# Designing an antibody Fv against UPF0102 protein KDB80_03200

Our target is UPF0102 protein KDB80_03200, from a Planctomycetota bacterium: MTPPPRRAKAPRSELGAAGEELAATRLRASGYRIVARNLRTRIAEIDILARRRRLWVAVEVKTRRGPVAPERTVDPRQLERLADALRALAPSLAPRPRSLRVDVVAITVPVPDSDPELWHFPGDAFPPDG

We start from this heavy chain (HC) and light chain (LC), each numbered sequentially: VH: EVQLVESGGGLVQPGRSLKLSCLASGSTLSDYFMKWIRQAPGKGLEWVASIDAGDGDTYYADTVKGRFTISRDNARNTLYLQMTSLRSEDTALYYCAASPVKKYRGAIAFWGPGTVVTVSS VL: EIVLTQSPTTMAASPGEKVTLNCLASSSVYSVTWYQQKSGASPKLWIYGTSNLASGVPNRFSGSGSGTSYSLAISSMEAEDVATYYCLHLSLNLRYTFGAGTKLELK

Predicted starting complex, target first:
Amino acid sequence: MTPPPRRAKAPRSELGAAGEELAATRLRASGYRIVARNLRTRIAEIDILARRRRLWVAVEVKTRRGPVAPERTVDPRQLERLADALRALAPSLAPRPRSLRVDVVAITVPVPDSDPELWHFPGDAFPPDG
Amino acid sequence: EVQLVESGGGLVQPGRSLKLSCLASGSTLSDYFMKWIRQAPGKGLEWVASIDAGDGDTYYADTVKGRFTISRDNARNTLYLQMTSLRSEDTALYYCAASPVKKYRGAIAFWGPGTVVTVSS
Amino acid sequence: EIVLTQSPTTMAASPGEKVTLNCLASSSVYSVTWYQQKSGASPKLWIYGTSNLASGVPNRFSGSGSGTSYSLAISSMEAEDVATYYCLHLSLNLRYTFGAGTKLELK
């Protein structure tokens, strides 16, 4: 069975790339191993694939300038696609996953030249075969 | 493996215009966040302008905003810096520089040899 | 805006000495990048993400720091290390800020 072609990846901005680097740095400081970045699958592109023991996490990074909360831009359909992509990857991952999770990391720069604010929104864990 | 070669520098009077070019080879320009960095004689490095790989958004240092325009032609694999209303403090060696889009590290990884701009009466 | 202040402006070291170059940010930053520039040459990426050595950089180099205070260290000075070193920060406003540089000379 051939899955439908996924959408072509939109070109990235440097703002988004810098936000992903910050997110990866903060995830490592929180005890995650960064396994892959900008991982293309047939279902979705995963911004950051991270692991802590047998928990594997697909992380969607949203970076915005200004006062608008980045979580307001999260598309639930995208999170479902990430979950599906992570399930499809699970049989090939080592060490074998015991649980999967989809997270959002939101980064804002609320005023010019201010420090970025980073918020980590863990999702619910789910089994690799369910 | 991108190689960058700048051209178009020269001696110019204050108030005049000059257009710099940067030819990329070995890789496609659209795979990079492109930048112009300058260095006045005997001085340090100063960022001038940047252009995104995707939608082509542009960013400028305050010292050049309104006077300089960064642009690119992906078909010719060439980056440009259009400089107008030049001042003596714009005298510098101008570097074309690149940060890769893939495996981005927040770093400027590739630099050309630079082209000299001298603004003098 | 962020200002990076490098100290000392100029430093001399004998072969084998430990060298430490400092980069002080005017407010907290999440990382700095370091460049080496030899006389007459283009800058080279030396250290990225505060502590990661670029390809080809000798193990005697290290980077460290957090918040406002960052440093580049050479555990044992060699003649080939003579250069000017610049620290850099990229803000999420996409402004690139360089320090003024530290010129490292052989004593």

Nothing here is measured; every structure and outcome is a computed prediction.

## The CDR3 loops and the surroundings of target E14

We begin with HC R105S/LC R95G. HC R105 sits near a like charge, target R37, while LC R95 grazes target D113. Against the starting design, our parent sequence, this mutant is predicted to do far worse. It has no reliable placement on the target, so we cannot tell which arginine is missed.

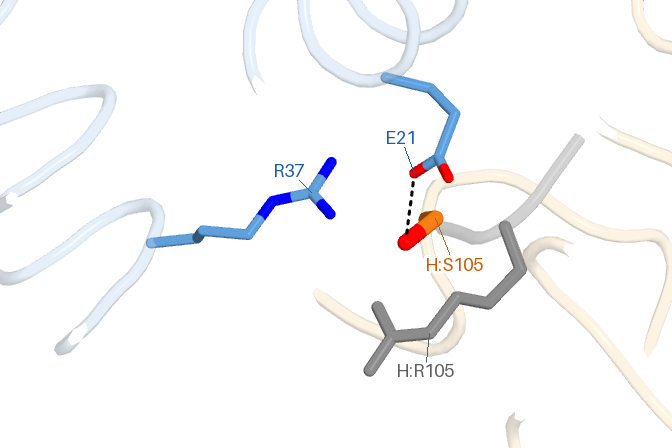
HC R105S beside target E21 and R37, with the old side chain gray, the new one orange and target residues blue. These views use one predicted model apiece and draw its polar contacts as dashes; the description keeps to bonds found in a majority of the models.

Next comes LC N93K. This asparagine rests on target P112 and hydrogen-bonds to target D113 and, through its backbone, to target R65. The predicted verdict is a large loss. No dependable pose emerges; perhaps lysine is too long to reproduce the short amide's fit.

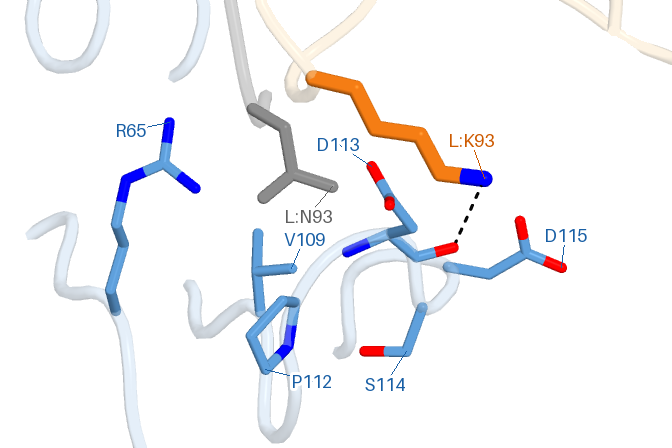
LC N93K among target R65, V109 and P112 through D115.

HC D52T alters a CDR-H2 aspartate that lies against target S13 and hydrogen-bonds to the backbone of target E14, close to that glutamate's negative charge. Computed binding is greatly weakened relative to the parent sequence. The pose is uncertain, but the aspartate's fit may be worth more than any relief from repulsion.

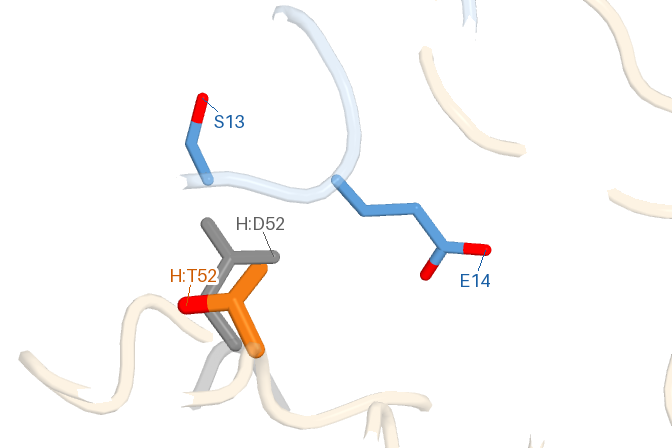
HC D52T, overlaid on the parent's pose, with target S13 and E14.

Now consider LC S28E/Y96L. LC S28 has no lasting target contact, whereas LC Y96 presses on target E14 and hydrogen-bonds to it. The mutant is predicted to bind more tightly, and it becomes the parent sequence.

Neither new side chain steadily touches the target. Elsewhere, LC N93 gains a hydrogen bond to the backbone of target S114, and the close like-charge pairing of HC D52 with target E14 disappears. Removing the tyrosine may let the interface settle differently, though we cannot credit either substitution alone.

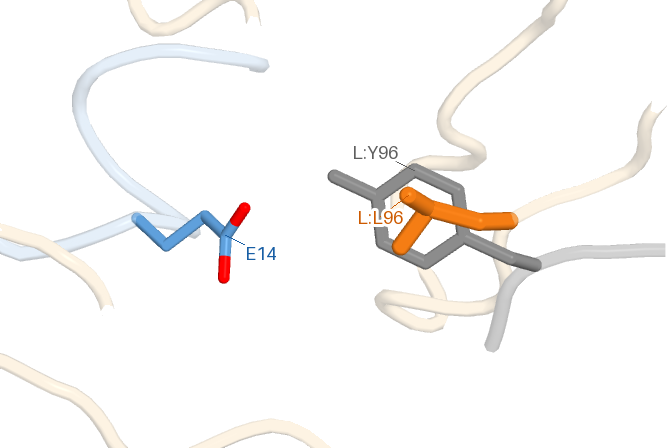
LC Y96L beside target E14.

With HC F33R/LC L94Q, we change a phenylalanine lying across target R12, S13 and E14, and a leucine against target E14 and L15. The pair is expected to compromise affinity severely. We get no trustworthy pose. Both substitutions replace hydrophobic groups with polar ones, which plausibly costs packing, and the arginine may also repel target R12.

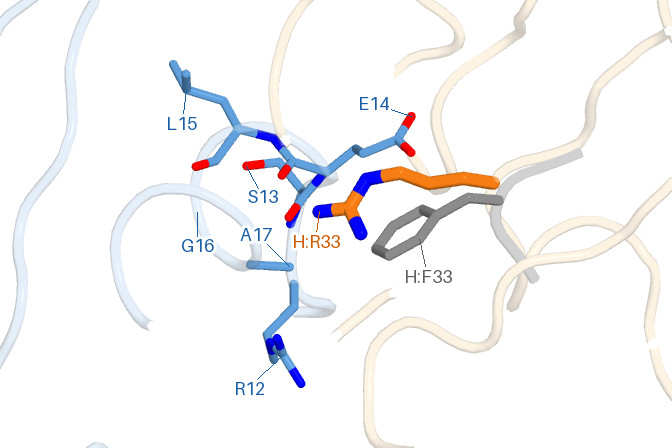
HC F33R, overlaid on the parent's pose, with target R12 through A17.

## The heavy chain at target R37 and S13

Take HC R105N. In the current parent sequence, this CDR-H3 arginine forms a salt bridge with target E21, but it also leans on target R37 and lies near target R28, both positive. So how do the two compare? The mutant is predicted to bind tighter, and we carry it forward.

The asparagine hydrogen-bonds to target E21 and nestles against both it and target R37, while HC K102 gains a salt bridge with target E45. A neutral amide probably suits this patch of mixed charge because it engages the acid without repelling the arginines. Serine is neutral too, but our earlier HC R105S came with a second substitution, so it cannot be judged alone.

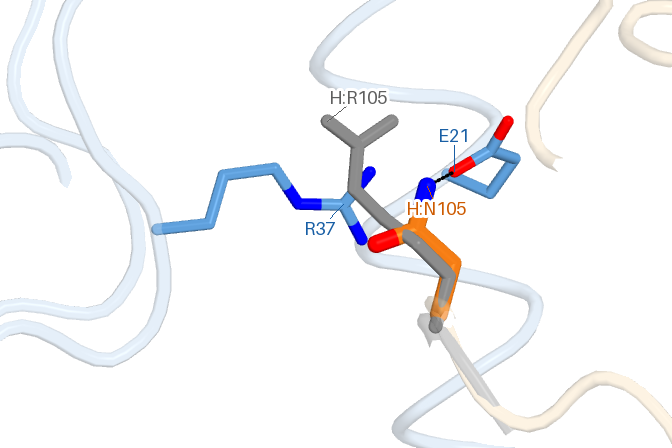
HC R105N with target E21 and R37.

Back in CDR-H2, we have HC S50T/D52N. The serine only brushes target E14; the aspartate holds target S13 and the E14 backbone. Set against the parent sequence, the prediction is far worse. HC T50 remains marginal, and HC N52 keeps the backbone hydrogen bond but loses the packing on target S13. That loss may matter, although the threonine could share the blame.

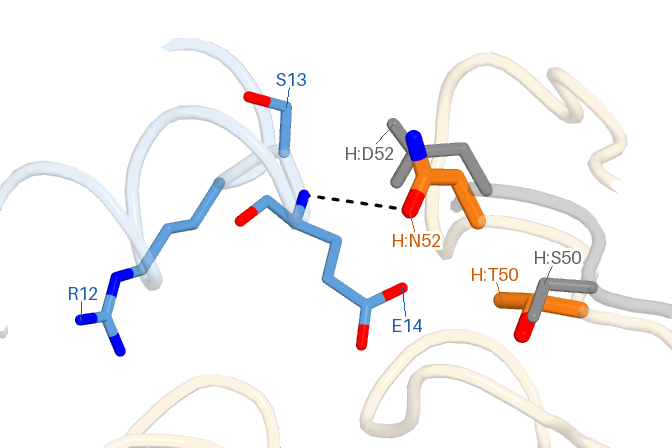
HC S50T/D52N with target R12, S13 and E14.

HC D52Q/V101I changes the same aspartate along with a valine whose backbone hydrogen-bonds to target R12. Here the computed verdict is a loss.

HC Q52 hydrogen-bonds to both the backbone and side chain of target E14, yet gives up target S13. HC I101 packs against target R12 without the backbone bond, and the bridge from HC K102 to target E45 goes too. One added hydrogen bond apparently cannot repay all that.

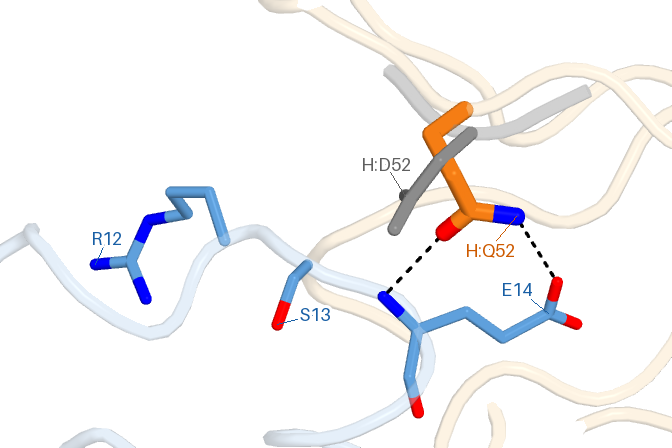
HC D52Q with target R12, S13 and E14.

What about HC D52L alone, at that same contact with target S13 and E14? Predicted binding is much weaker than for the parent sequence, with no well-defined pose. Leucine resembles aspartate in shape, but its side chain cannot hydrogen-bond, which suggests that shape alone is insufficient here.

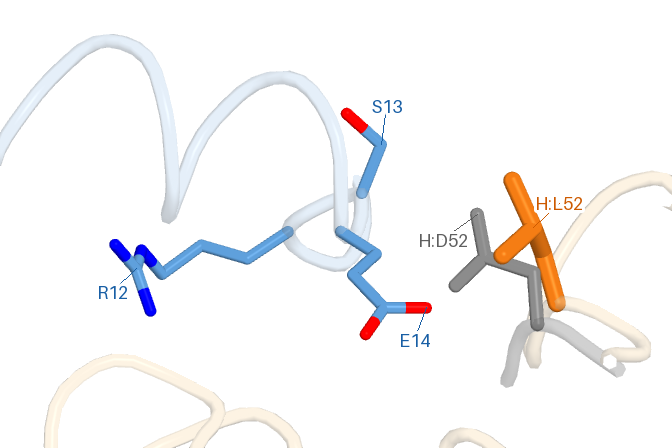
HC D52L with target R12, S13 and E14.

## The light chain along the target's helix and loop

HC S50T/LC R95F combines the serine at the fringe of target E14 with an arginine that now forms a salt bridge to target D113. The modelled complex holds together far less tightly than the parent's, and its arrangement is uncertain. Losing the bridge is a plausible cause. However, both mutants altering LC R95 carry another substitution, as do both containing HC S50T.

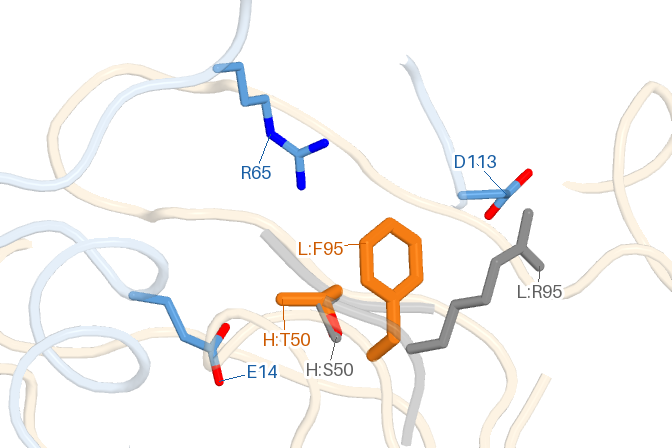
HC S50T/LC R95F, overlaid on the parent's pose, with target E14, R65 and D113.

LC L94F puts an aromatic ring where leucine meets target E14 and L15. This substitution sharply reduces predicted affinity. Without a credible pose we can only infer why: phenylalanine is still hydrophobic, so the site probably selects for size and shape as well.

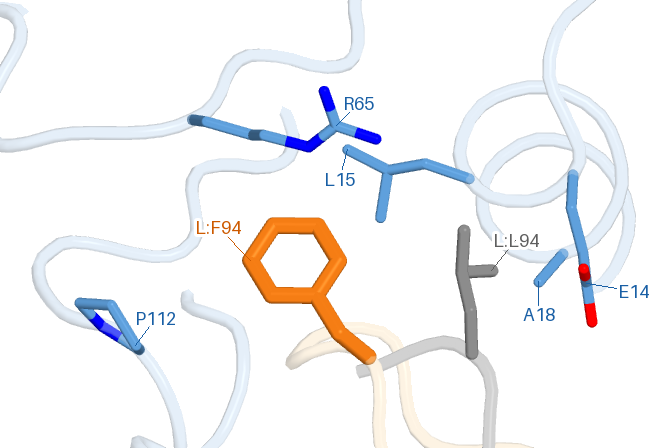
LC L94F among target E14, L15, A18, R65 and P112.

LC L90H replaces another leucine resting on target E14. So, mutant versus parent sequence: the mutant is expected to bind far more weakly. It finds no convincing position on the target. A histidine beside a glutamate may look attractive, but its flat polar ring probably fills this space poorly.

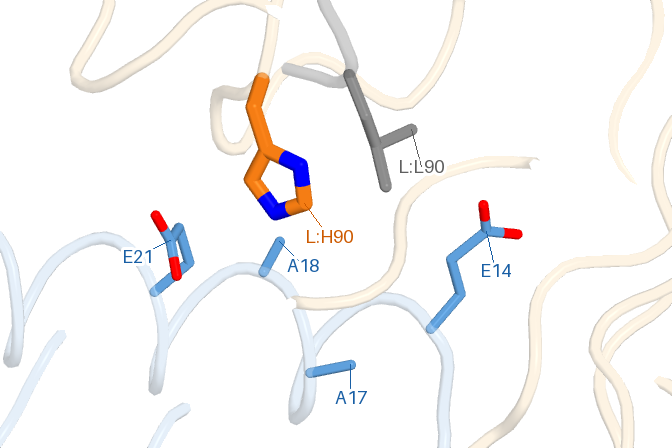
LC L90H with target E14, A17, A18 and E21.

In LC L92I/L94Y, the first leucine contacts target A18 and P116, and the second target E14 and L15. Compared with the parent sequence, the computed result is far worse, and no new contacts can be trusted. The tyrosine may be too bulky, as phenylalanine seems to be, though isoleucine's different branching could also contribute.

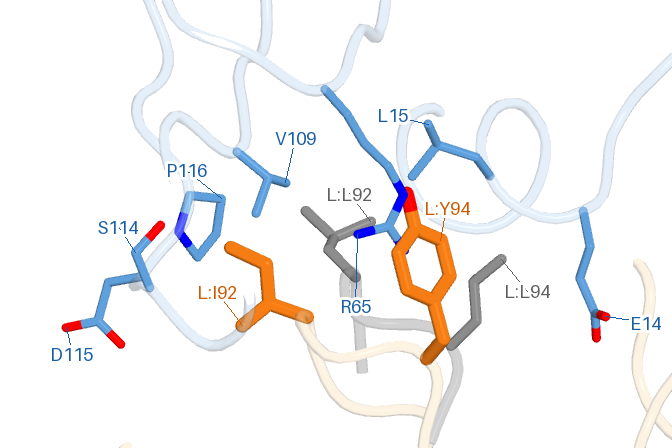
LC L92I/L94Y, overlaid on the parent's pose, with target residues including E14, L15, V109 and P116.

Over in CDR-L2, LC G49S adds a small side chain where glycine scarcely reaches target E21. The predicted verdict is a gain, and we keep it. The serine hydrogen-bonds to target E21, while HC N105 gives up its hydrogen bond and packing there. The glutamate thus changes partners, and the hydroxyl may offer it better geometry.

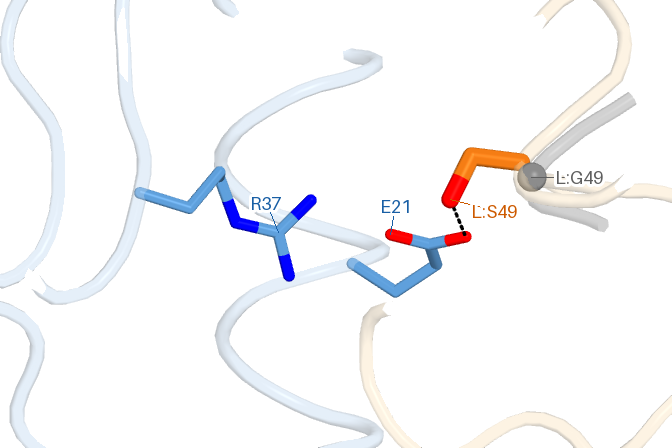
LC G49S with target E21 and R37.

## The whole interface

The best design combines HC R105N with LC S28E/G49S/Y96L and is predicted to bind far better than the start: VH: EVQLVESGGGLVQPGRSLKLSCLASGSTLSDYFMKWIRQAPGKGLEWVASIDAGDGDTYYADTVKGRFTISRDNARNTLYLQMTSLRSEDTALYYCAASPVKKYNGAIAFWGPGTVVTVSS VL: EIVLTQSPTTMAASPGEKVTLNCLASSEVYSVTWYQQKSGASPKLWIYSTSNLASGVPNRFSGSGSGTSYSLAISSMEAEDVATYYCLHLSLNLRLTFGAGTKLELK

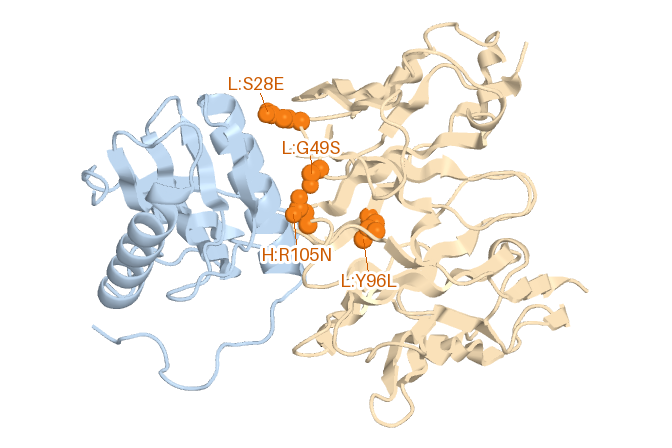
The whole complex, with the target pale blue, the binder pale orange and side chains that differ from the start as orange spheres.

What does this target want? In the confidently modelled final interface, target E14 is the hub. HC K35 supplies its salt bridge, while HC F33, LC L90 and LC L94 pack around it. The predictions favor keeping that lysine, the aromatic ring and both leucines, with aspartate at HC 52 to hold target S13 and the E14 backbone.

Further along the helix, they favor small hydroxyls for target E21, supplied by LC S31 and S49, with LC Y30 and L92 providing hydrophobic packing. Beside target R37, they prefer a neutral amide to arginine at HC 105. Leucine at LC 96 and glutamate at LC 28 are supported only as a pair.

On the target's loops, the favored design keeps LC N93 and R95 at target D113, HC K102 at target E45, and the HC V101 backbone at target R12. The predictions argue against lysine at LC 93, histidine at LC 90, aromatics at LC 94, and every replacement tried for HC D52.